The target was an ADP-ribosyl-(dinitrogen reductase) hydrolase from Xanthomonadaceae, with the sequence: MVYIHSTARRNGPGIVSKEFKISAKVLEKLREKHGVSREEVHEAFLNRTGPMFSDDREDHRTDPPTMWFCSVTDRNRILKVLYVEREDFFYIKSAYCPTDGSDDLYVKLCAREGVTISLP

The starting design was a minibinder of 90 residues: LRELREAIYARLEELDAEFRRVFRAYQANFKRAKAFVRANGGLENLSPEAQRVLERFEAIADKYGREIARIDEKMSALERLLREVERALQ

In silico complex, binder last:
């Protein structure tokens, strides 16, 4: 799945300013397909050291936009997290291993914003 | 209770070893996937055939992710039990 050509948008450093929600349907997909738990999504948010980016590609634009970042779990598992920000919550769309190299893209985008990060 | 505590430690050690083996394989697959994408001109330049190969890497990553999740569930349950046993031994 390829949709990660993003324009940079910053939501501030690694502090989670809102709680997040994962619908039962999304949580089932994360667990059954990717083996990603709700706890791991939470860890990825807490451990995030770089900014969040929007997916601004013309054929994937949404309102509100899909946001994404790469981070690690407490056990050092790298995850890409996709979500939509609403007034009340972050709504999780997906979380999985960035085998397509979007973690390298994330590092490059962070560097462009003046933030040096390291991912496993 | 002390015997139970020792059994829990032994099982956690076994699960940790299993986790490390699976995690190593997970990371190896991840590195191969990224090397493949790089060798093929980057994600935006993959041919349809290369995209199918990448999907196989993704499926393998998903398989290892599910294995990791199973091990984590077992370890978490034992860690909870261990805390109860240790409290009872105070």
């Amino acid at each position: 799945m390829v949709y990660i050509h993003s324009t940079a948008r910053r939501n501030g450093p690694g502090i989670v300013s809102k709680e997040f929600k994962i619908s039962a349907k999304v949580l089932e997909k994360l667990r059954e397909k990717h083996g990603v738990s709700r706890e791991e999504v939470h860890e990825a948010f807490l451990n995030r050291t770089g900014p969040m980016f929007s997916d601004d590609r013309e054929d994937h634009r949404t309102d509100p936009p899909t946001m994404w970042f790469c981070s690690v779990t407490d056990r050092n598992r790298i995850l890409k997290v996709l979500y939509v920000e609403r007034e009340d919550f972050f709504y999780i769309k997906s979380a999985y291993c960035p085998t397509d190299g979007s973690d390298d893209l994330y590092v490059k985008l962070c560097a462009r914003e003046g933030v040096t990060i390291s991912l496993p | 209770l002390r015997e139970l505590r020792e059994a829990i430690y032994a099982r956690l050690e076994e699960l940790d070893a299993e986790f490390r083996r699976v995690f190593r394989a997970y990371q190896a697959n991840f590195k191969r996937a990224k090397a493949f994408v790089r060798a093929n001109g980057g994600l935006e330049n993959l041919s349809p055939e290369a995209q199918r190969v990448l999907e196989r890497f993704e499926a393998i990553a998903d398989k290892y992710g599910r294995e990791i999740a199973r091990i984590d569930e077992k370890m978490s349950a034992l860690e909870r039990l261990l805390r109860e046993v240790e409290r009872a031994l105070q």

The site on the target had three parts. A central stretch, R75 to I78, met the aromatic residues F19, F23, Y26 and F30 of the binder's first helix. A segment from C97 to D104, acidic toward its end, received the later turns of that helix, including binder K34 and R38, and the following loop. Target K33, H34 and G35 lay against D62, R66 and A69 of the binder's second helix.

All structures and outcomes described here were computed, and none was tested experimentally. Each variant was compared with the baseline, the best design up to that point, and a mutation was carried forward only where this is stated.

The first mutation, R66W, made the modelled interaction much weaker. The arginine in the second helix had donated a hydrogen bond to the backbone of target K33, and with tryptophan the binder could not be placed reliably. A rigid indole probably could not reproduce the reach of the flexible, polar arginine.

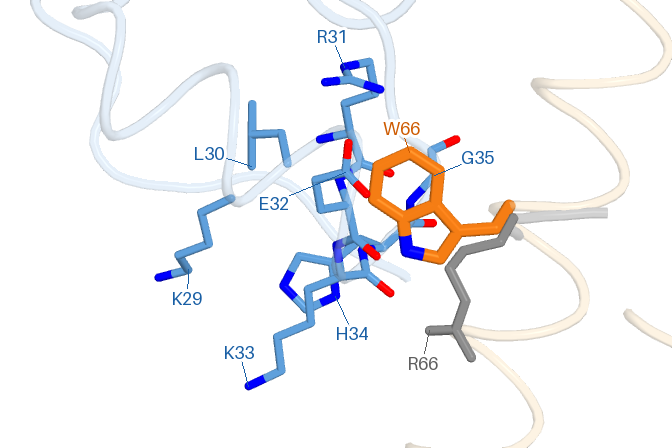
R66W laid onto the earlier design's pose near target E32 to G35, with the old side chain in gray, the new one in orange and target residues in blue. In every panel, a dashed line is a polar contact in that particular model; only those that persist from model to model count as bonds in the text.

With F23M, predicted affinity increased greatly, and the variant became the baseline. Phenylalanine had rested against target N76 and R77, whereas methionine kept only R77, and binder F30 lost its contact with target T99. These losses did not explain the gain, although a flexible side chain may have fitted this polar stretch more easily than a ring.

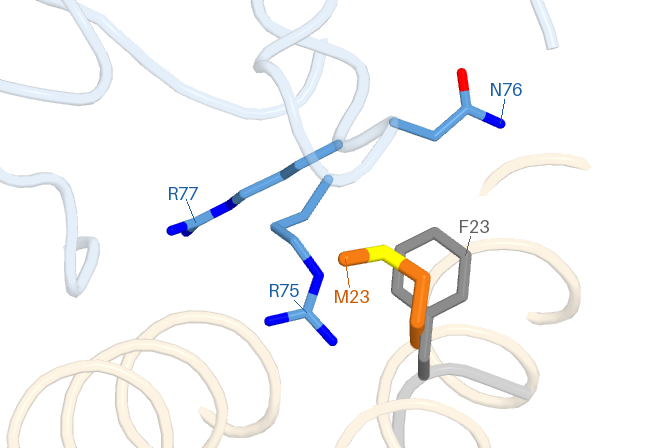
F23M beside target R75, N76 and R77.

A61D had a strongly negative predicted effect. The alanine, in the second helix, had sat against target C97, and aspartate reached T99 as well. Although contacts appeared elsewhere, binder Y26 lost its hydrogen bond to the backbone of target I78, and binder V37 and L54 lost contact with target D100 and T99, respectively. A charge in a space suited to a methyl group plausibly displaced its neighbours.

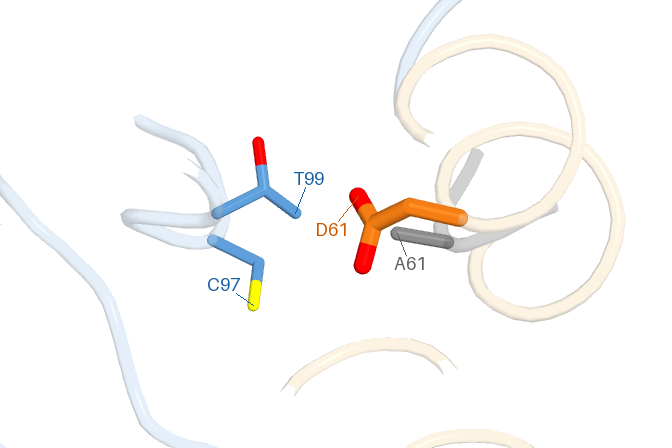
A61D with target C97 and T99.

The modelled interface deteriorated sharply with F57S. This second-helix phenylalanine had only grazed target T99, and serine made no consistent contact. The salt bridge from binder D16 to target R75 disappeared, as did the contact of binder V37 with target D100, suggesting that the ring had mattered mainly in supporting the binder's own structure.

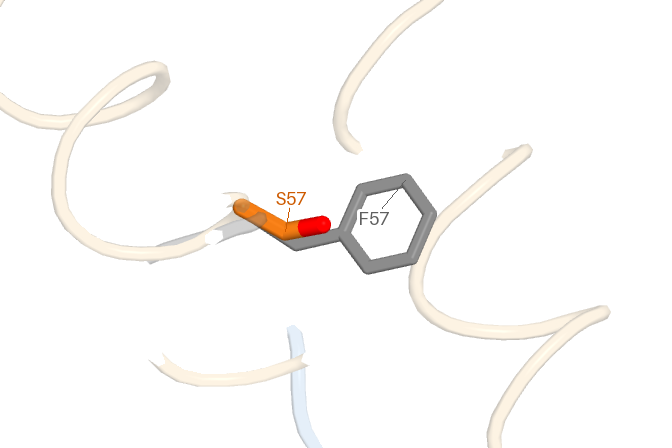
F57S, with no target residue close enough to be drawn.

D62E was far inferior by the score. Aspartate had lain against target K33 and H34 and formed a hydrogen bond with the histidine, but the glutamate variant had no dependable binding geometry. Since the charge was unchanged, the extra methylene group was the likely cause.

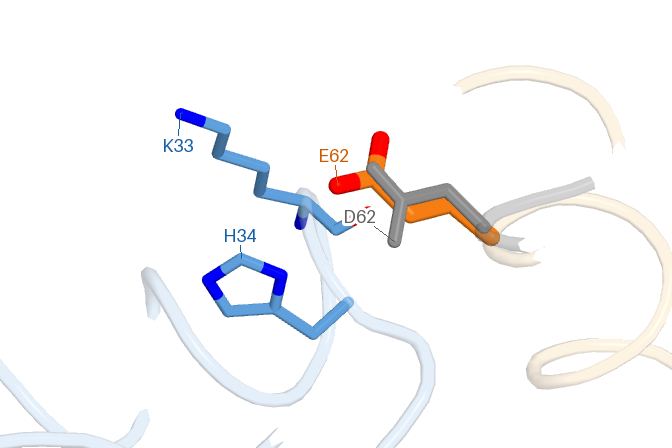
D62E next to target K33 and H34.

M23W decreased predicted affinity. Tryptophan spread across target R75, N76 and R77, where methionine had touched only R77. However, the binder lost the D16 salt bridge, the Y26 hydrogen bond to target I78 and the A61 contact with target C97. Accommodating the large ring apparently came at the expense of other interactions.

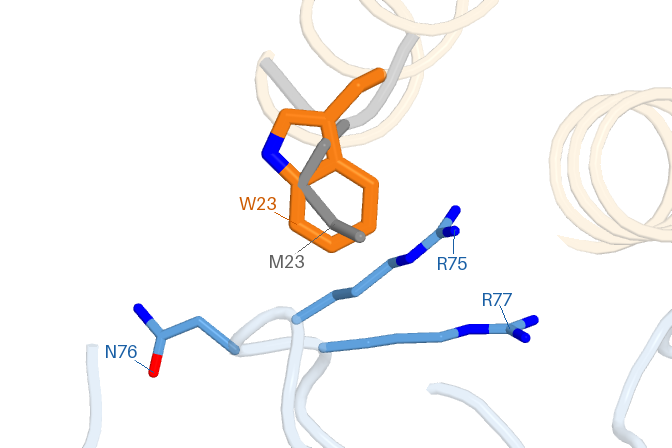
M23W alongside target R75, N76 and R77.

For F30I, the modelled interaction became weaker. Phenylalanine had bridged target I78, C97, P98 and D103, while isoleucine retained only C97, and binder D16, V37 and L54 also lost contacts. Branching close to the backbone may have kept isoleucine from extending across this patch.

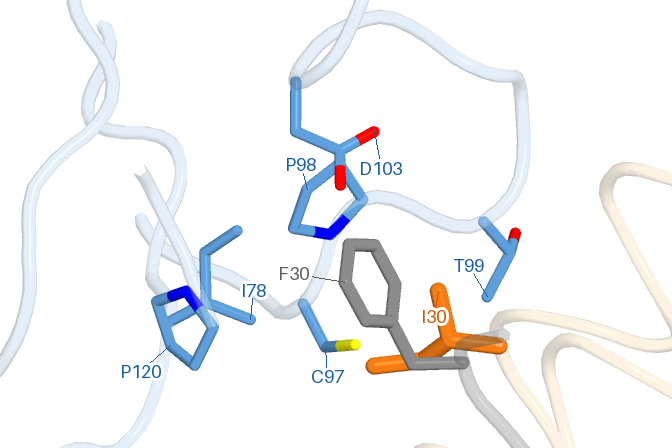
F30I among target I78, C97, P98, T99 and D103.

The predicted effect of F19Y was positive, and the mutation joined F23M in the baseline. Both rings lay against target R75, and the only other changes were that binder V37 and L54 lost contact with target D100. The contacts thus offered no clear explanation, though a hydroxyl group may have suited the charged surroundings.

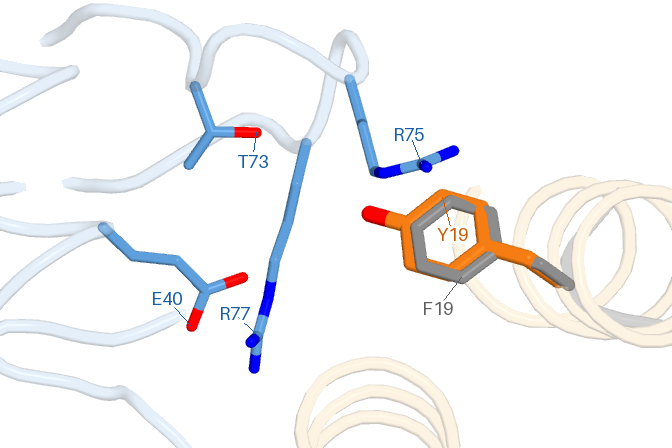
F19Y near target E40, T73, R75 and R77.

F30L improved the modelled interface and was carried forward. Leucine preserved the contacts with target I78, C97 and P98 and exchanged D103 for T99. Binder K34 gained packing against target D104, and binder E79 replaced D16 in a salt bridge to target R75. Leucine branches one carbon farther out than isoleucine, which probably let it cover this largely nonpolar patch with less bulk than phenylalanine.

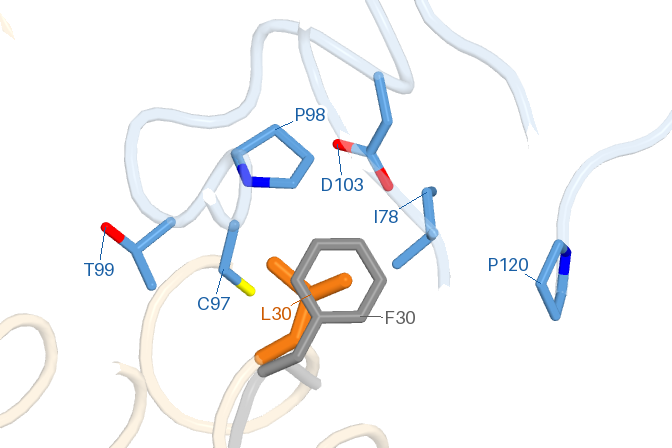
F30L facing target I78, C97, P98, T99 and D103.

Y19S left predicted affinity essentially unchanged, so tyrosine stayed. Serine scarcely reached target R75, and the binder lost the E79 salt bridge and the I68 contact with target R77. New contacts, including a hydrogen bond from binder Q27 to the backbone of target N76, may have compensated. The ring therefore seemed dispensable, at least when a hydroxyl remained.

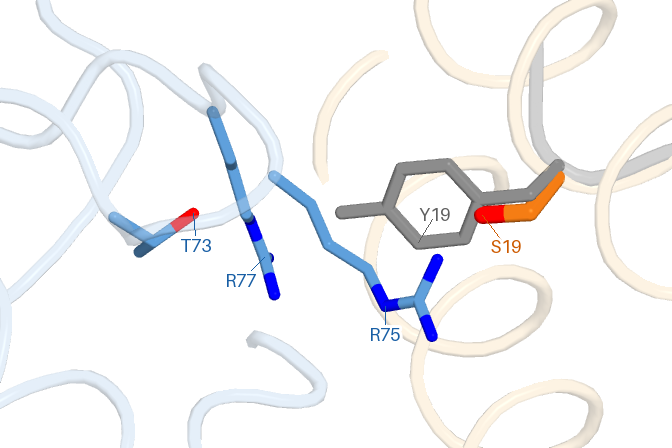
Y19S with target T73, R75 and R77.

D62N proved inferior by the score. Asparagine made the same contacts with target K33 and H34 as aspartate, including the hydrogen bond, so these did not account for the difference. Loss of the negative charge beside the target's lysine was a reasonable explanation.

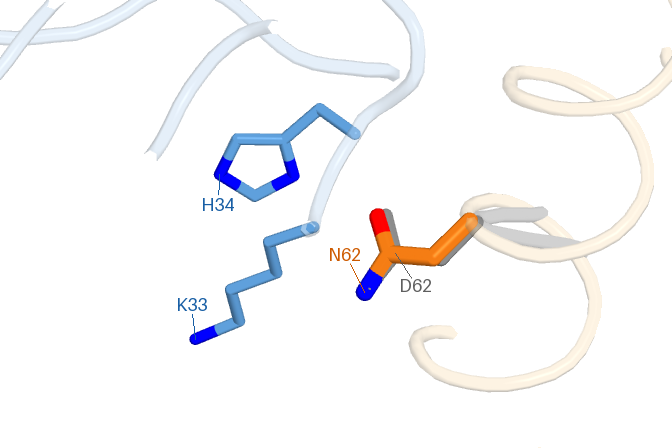
D62N beside target K33 and H34.

With R66Y, predicted affinity decreased markedly. Tyrosine touched target G35 but gave up both the packing against target K33 and the hydrogen bond to its backbone. A new hydrogen bond from binder Y19 to the backbone of target R75 did not make up for this. Together with R66W, the result suggested that aromatic rings were poor substitutes for arginine's long, flexible donor.

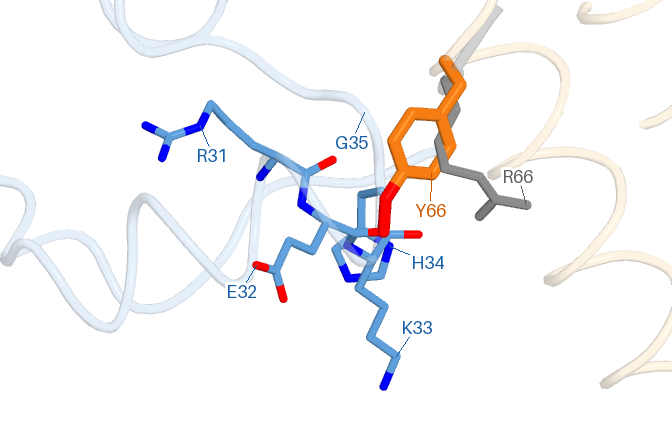
R66Y along target R31 to G35.

G65D caused a large deterioration of the modelled interface. The glycine in the second helix had made only glancing contact with target H34, G35 and R77, and with aspartate the binder's position became uncertain. The helix probably passed too close to the target here to admit a charged side chain, even with an arginine nearby.

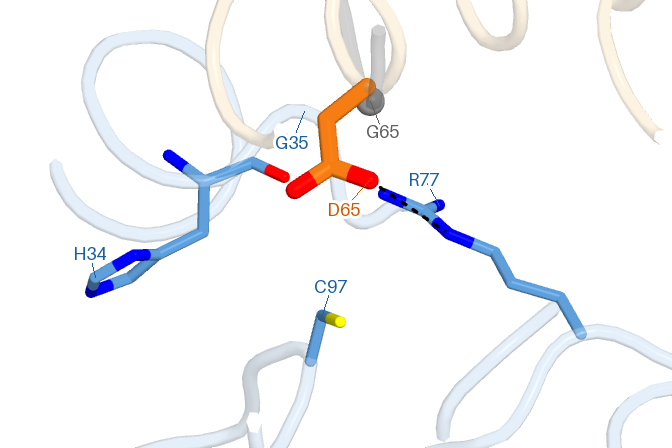
G65D amid target H34, G35, R77 and C97.

The predicted effect of L43Y was neutral. Leucine and tyrosine both touched target D100 from the binder's loop, and nothing shifted elsewhere. This position appeared to have room for a ring without benefiting from one.

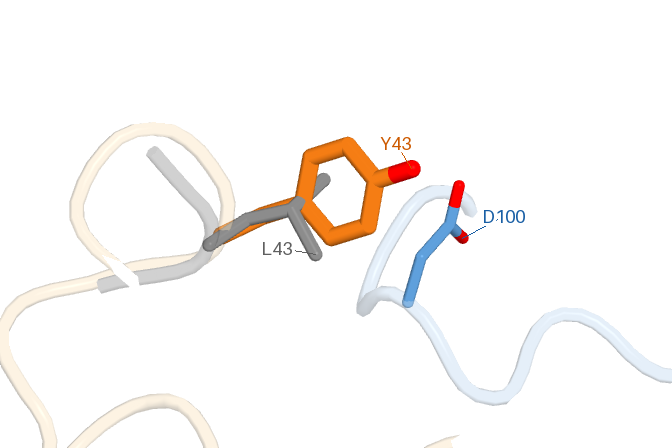
L43Y next to target D100.

M23Q was about level with the baseline by the score. Methionine, which in this baseline contacted target N76 and R77, gave way to a glutamine hydrogen-bonded to the N76 backbone, while binder Q27 engaged target P120. Polar bonding seemed able to stand in for nonpolar packing here.

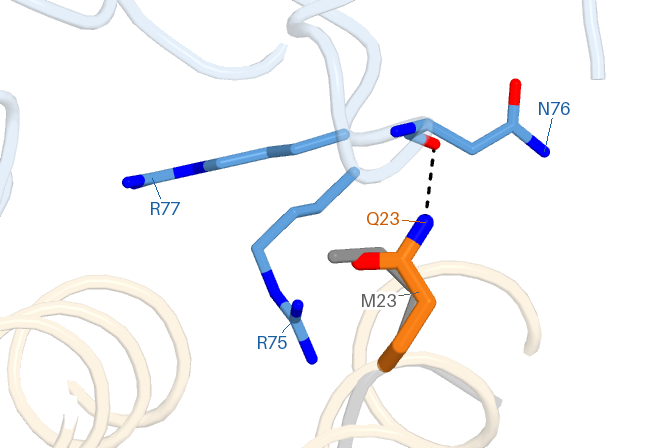
M23Q with target R75, N76 and R77.

After M23V, the modelled interaction was about as strong as before. Valine only brushed target R75 to R77, while binder Y26 and Q27 gained contacts with target I78 and P120, respectively. That so short a residue sufficed implied that F23M had helped chiefly by removing the aromatic ring.

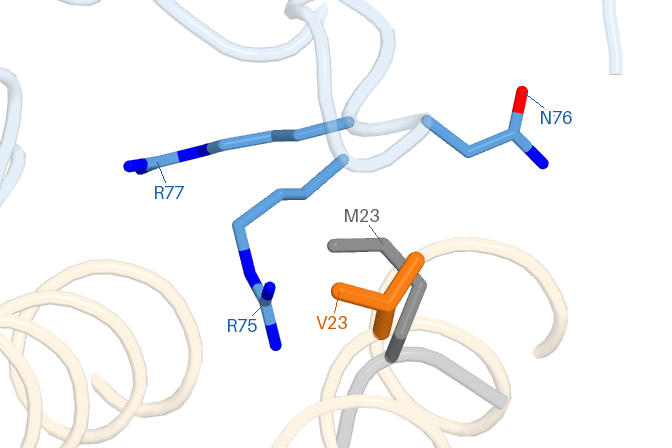
M23V opposite target R75, N76 and R77.

E44D made no appreciable difference to predicted affinity. Glutamate in the binder's loop had no stable partner, whereas aspartate touched target V2. This contact near the target's amino terminus was presumably too peripheral to matter.

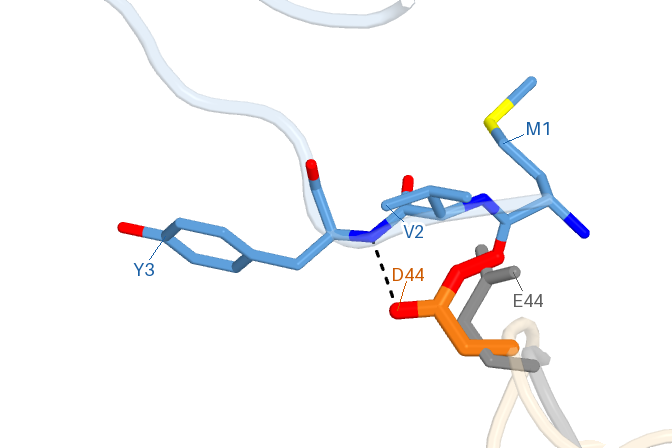
E44D near target M1, V2 and Y3.

D62H made the modelled interaction far weaker. Histidine retained aspartate's contacts with target K33 and H34 and added a hydrogen bond to the K33 backbone, but binder R66 lost its own bond to that backbone. Binder L30 and A69 lost contact with target I78 and G35, respectively, and binder D72 approached the like-charged target E43. The larger residue seemed to disturb the surrounding fit as well as removing a useful charge.

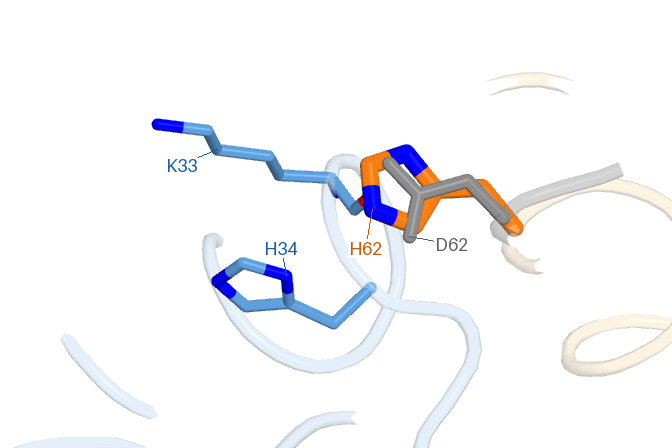
D62H alongside target K33 and H34.

For D62I, the predicted effect was strongly negative. Isoleucine still lay against target K33 and H34 but could not form the hydrogen bond. Binder R66 switched from the backbone of target K33 to that of E32, binder L30 and I68 lost contacts, and binder D72 again neared target E43. Taken together, the substitutions at position 62 pointed to a need for both short length and negative charge.

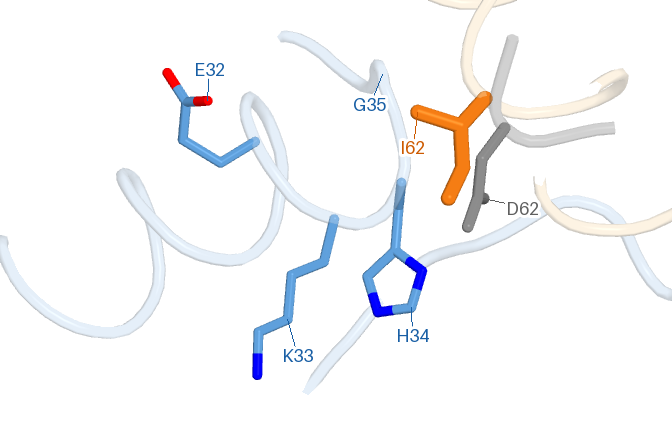
D62I beside target E32 to G35.

The best design overall was F19Y+F23M+F30L, which was far superior to the starting design by the score and had a confidently predicted interface. Its sequence was: LRELREAIYARLEELDAEYRRVMRAYQANLKRAKAFVRANGGLENLSPEAQRVLERFEAIADKYGREIARIDEKMSALERLLREVERALQ

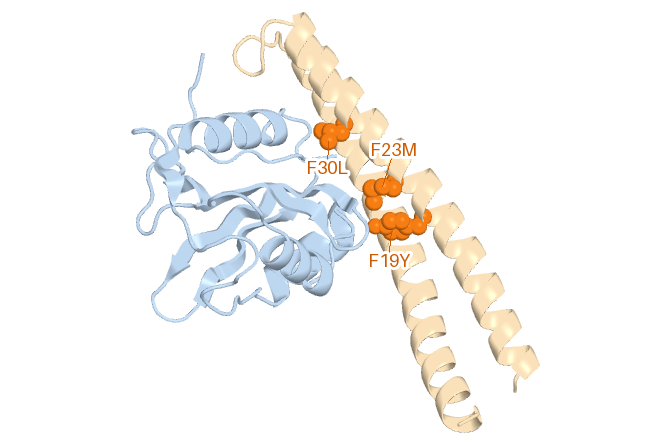
The whole final complex, with the target in pale blue, the binder in pale orange and the side chains of F19Y+F23M+F30L as orange spheres.

Against target K33 to G35, the predictions favored a precise arrangement on the binder's second helix: aspartate at 62 to bond with H34, glycine at 65 to allow a close approach, and arginine at 66 to reach the K33 backbone. They disfavored a longer or uncharged residue at 62, aromatic rings at 66, aspartate at 61 or 65, and serine in place of the binder's F57, despite its slight contact with the target.

On the first helix, the predictions favored fit over bulk. Leucine at 30 suited the patch around target I78, C97 and P98 better than phenylalanine, whereas isoleucine suited it less well. Position 23, facing target N76 and R77, did best without an aromatic ring, with methionine, glutamine and valine about equal. At 19, beside target R75, tyrosine was preferred to phenylalanine and serine did about as well as tyrosine, while loop positions 43 and 44 were indifferent to the changes tried. The final model also placed binder Y26 against target R77 and C97, paired binder K34 with target D103 and D104, and paired binder D72 and E79 with target R75, although no variant tested these positions directly.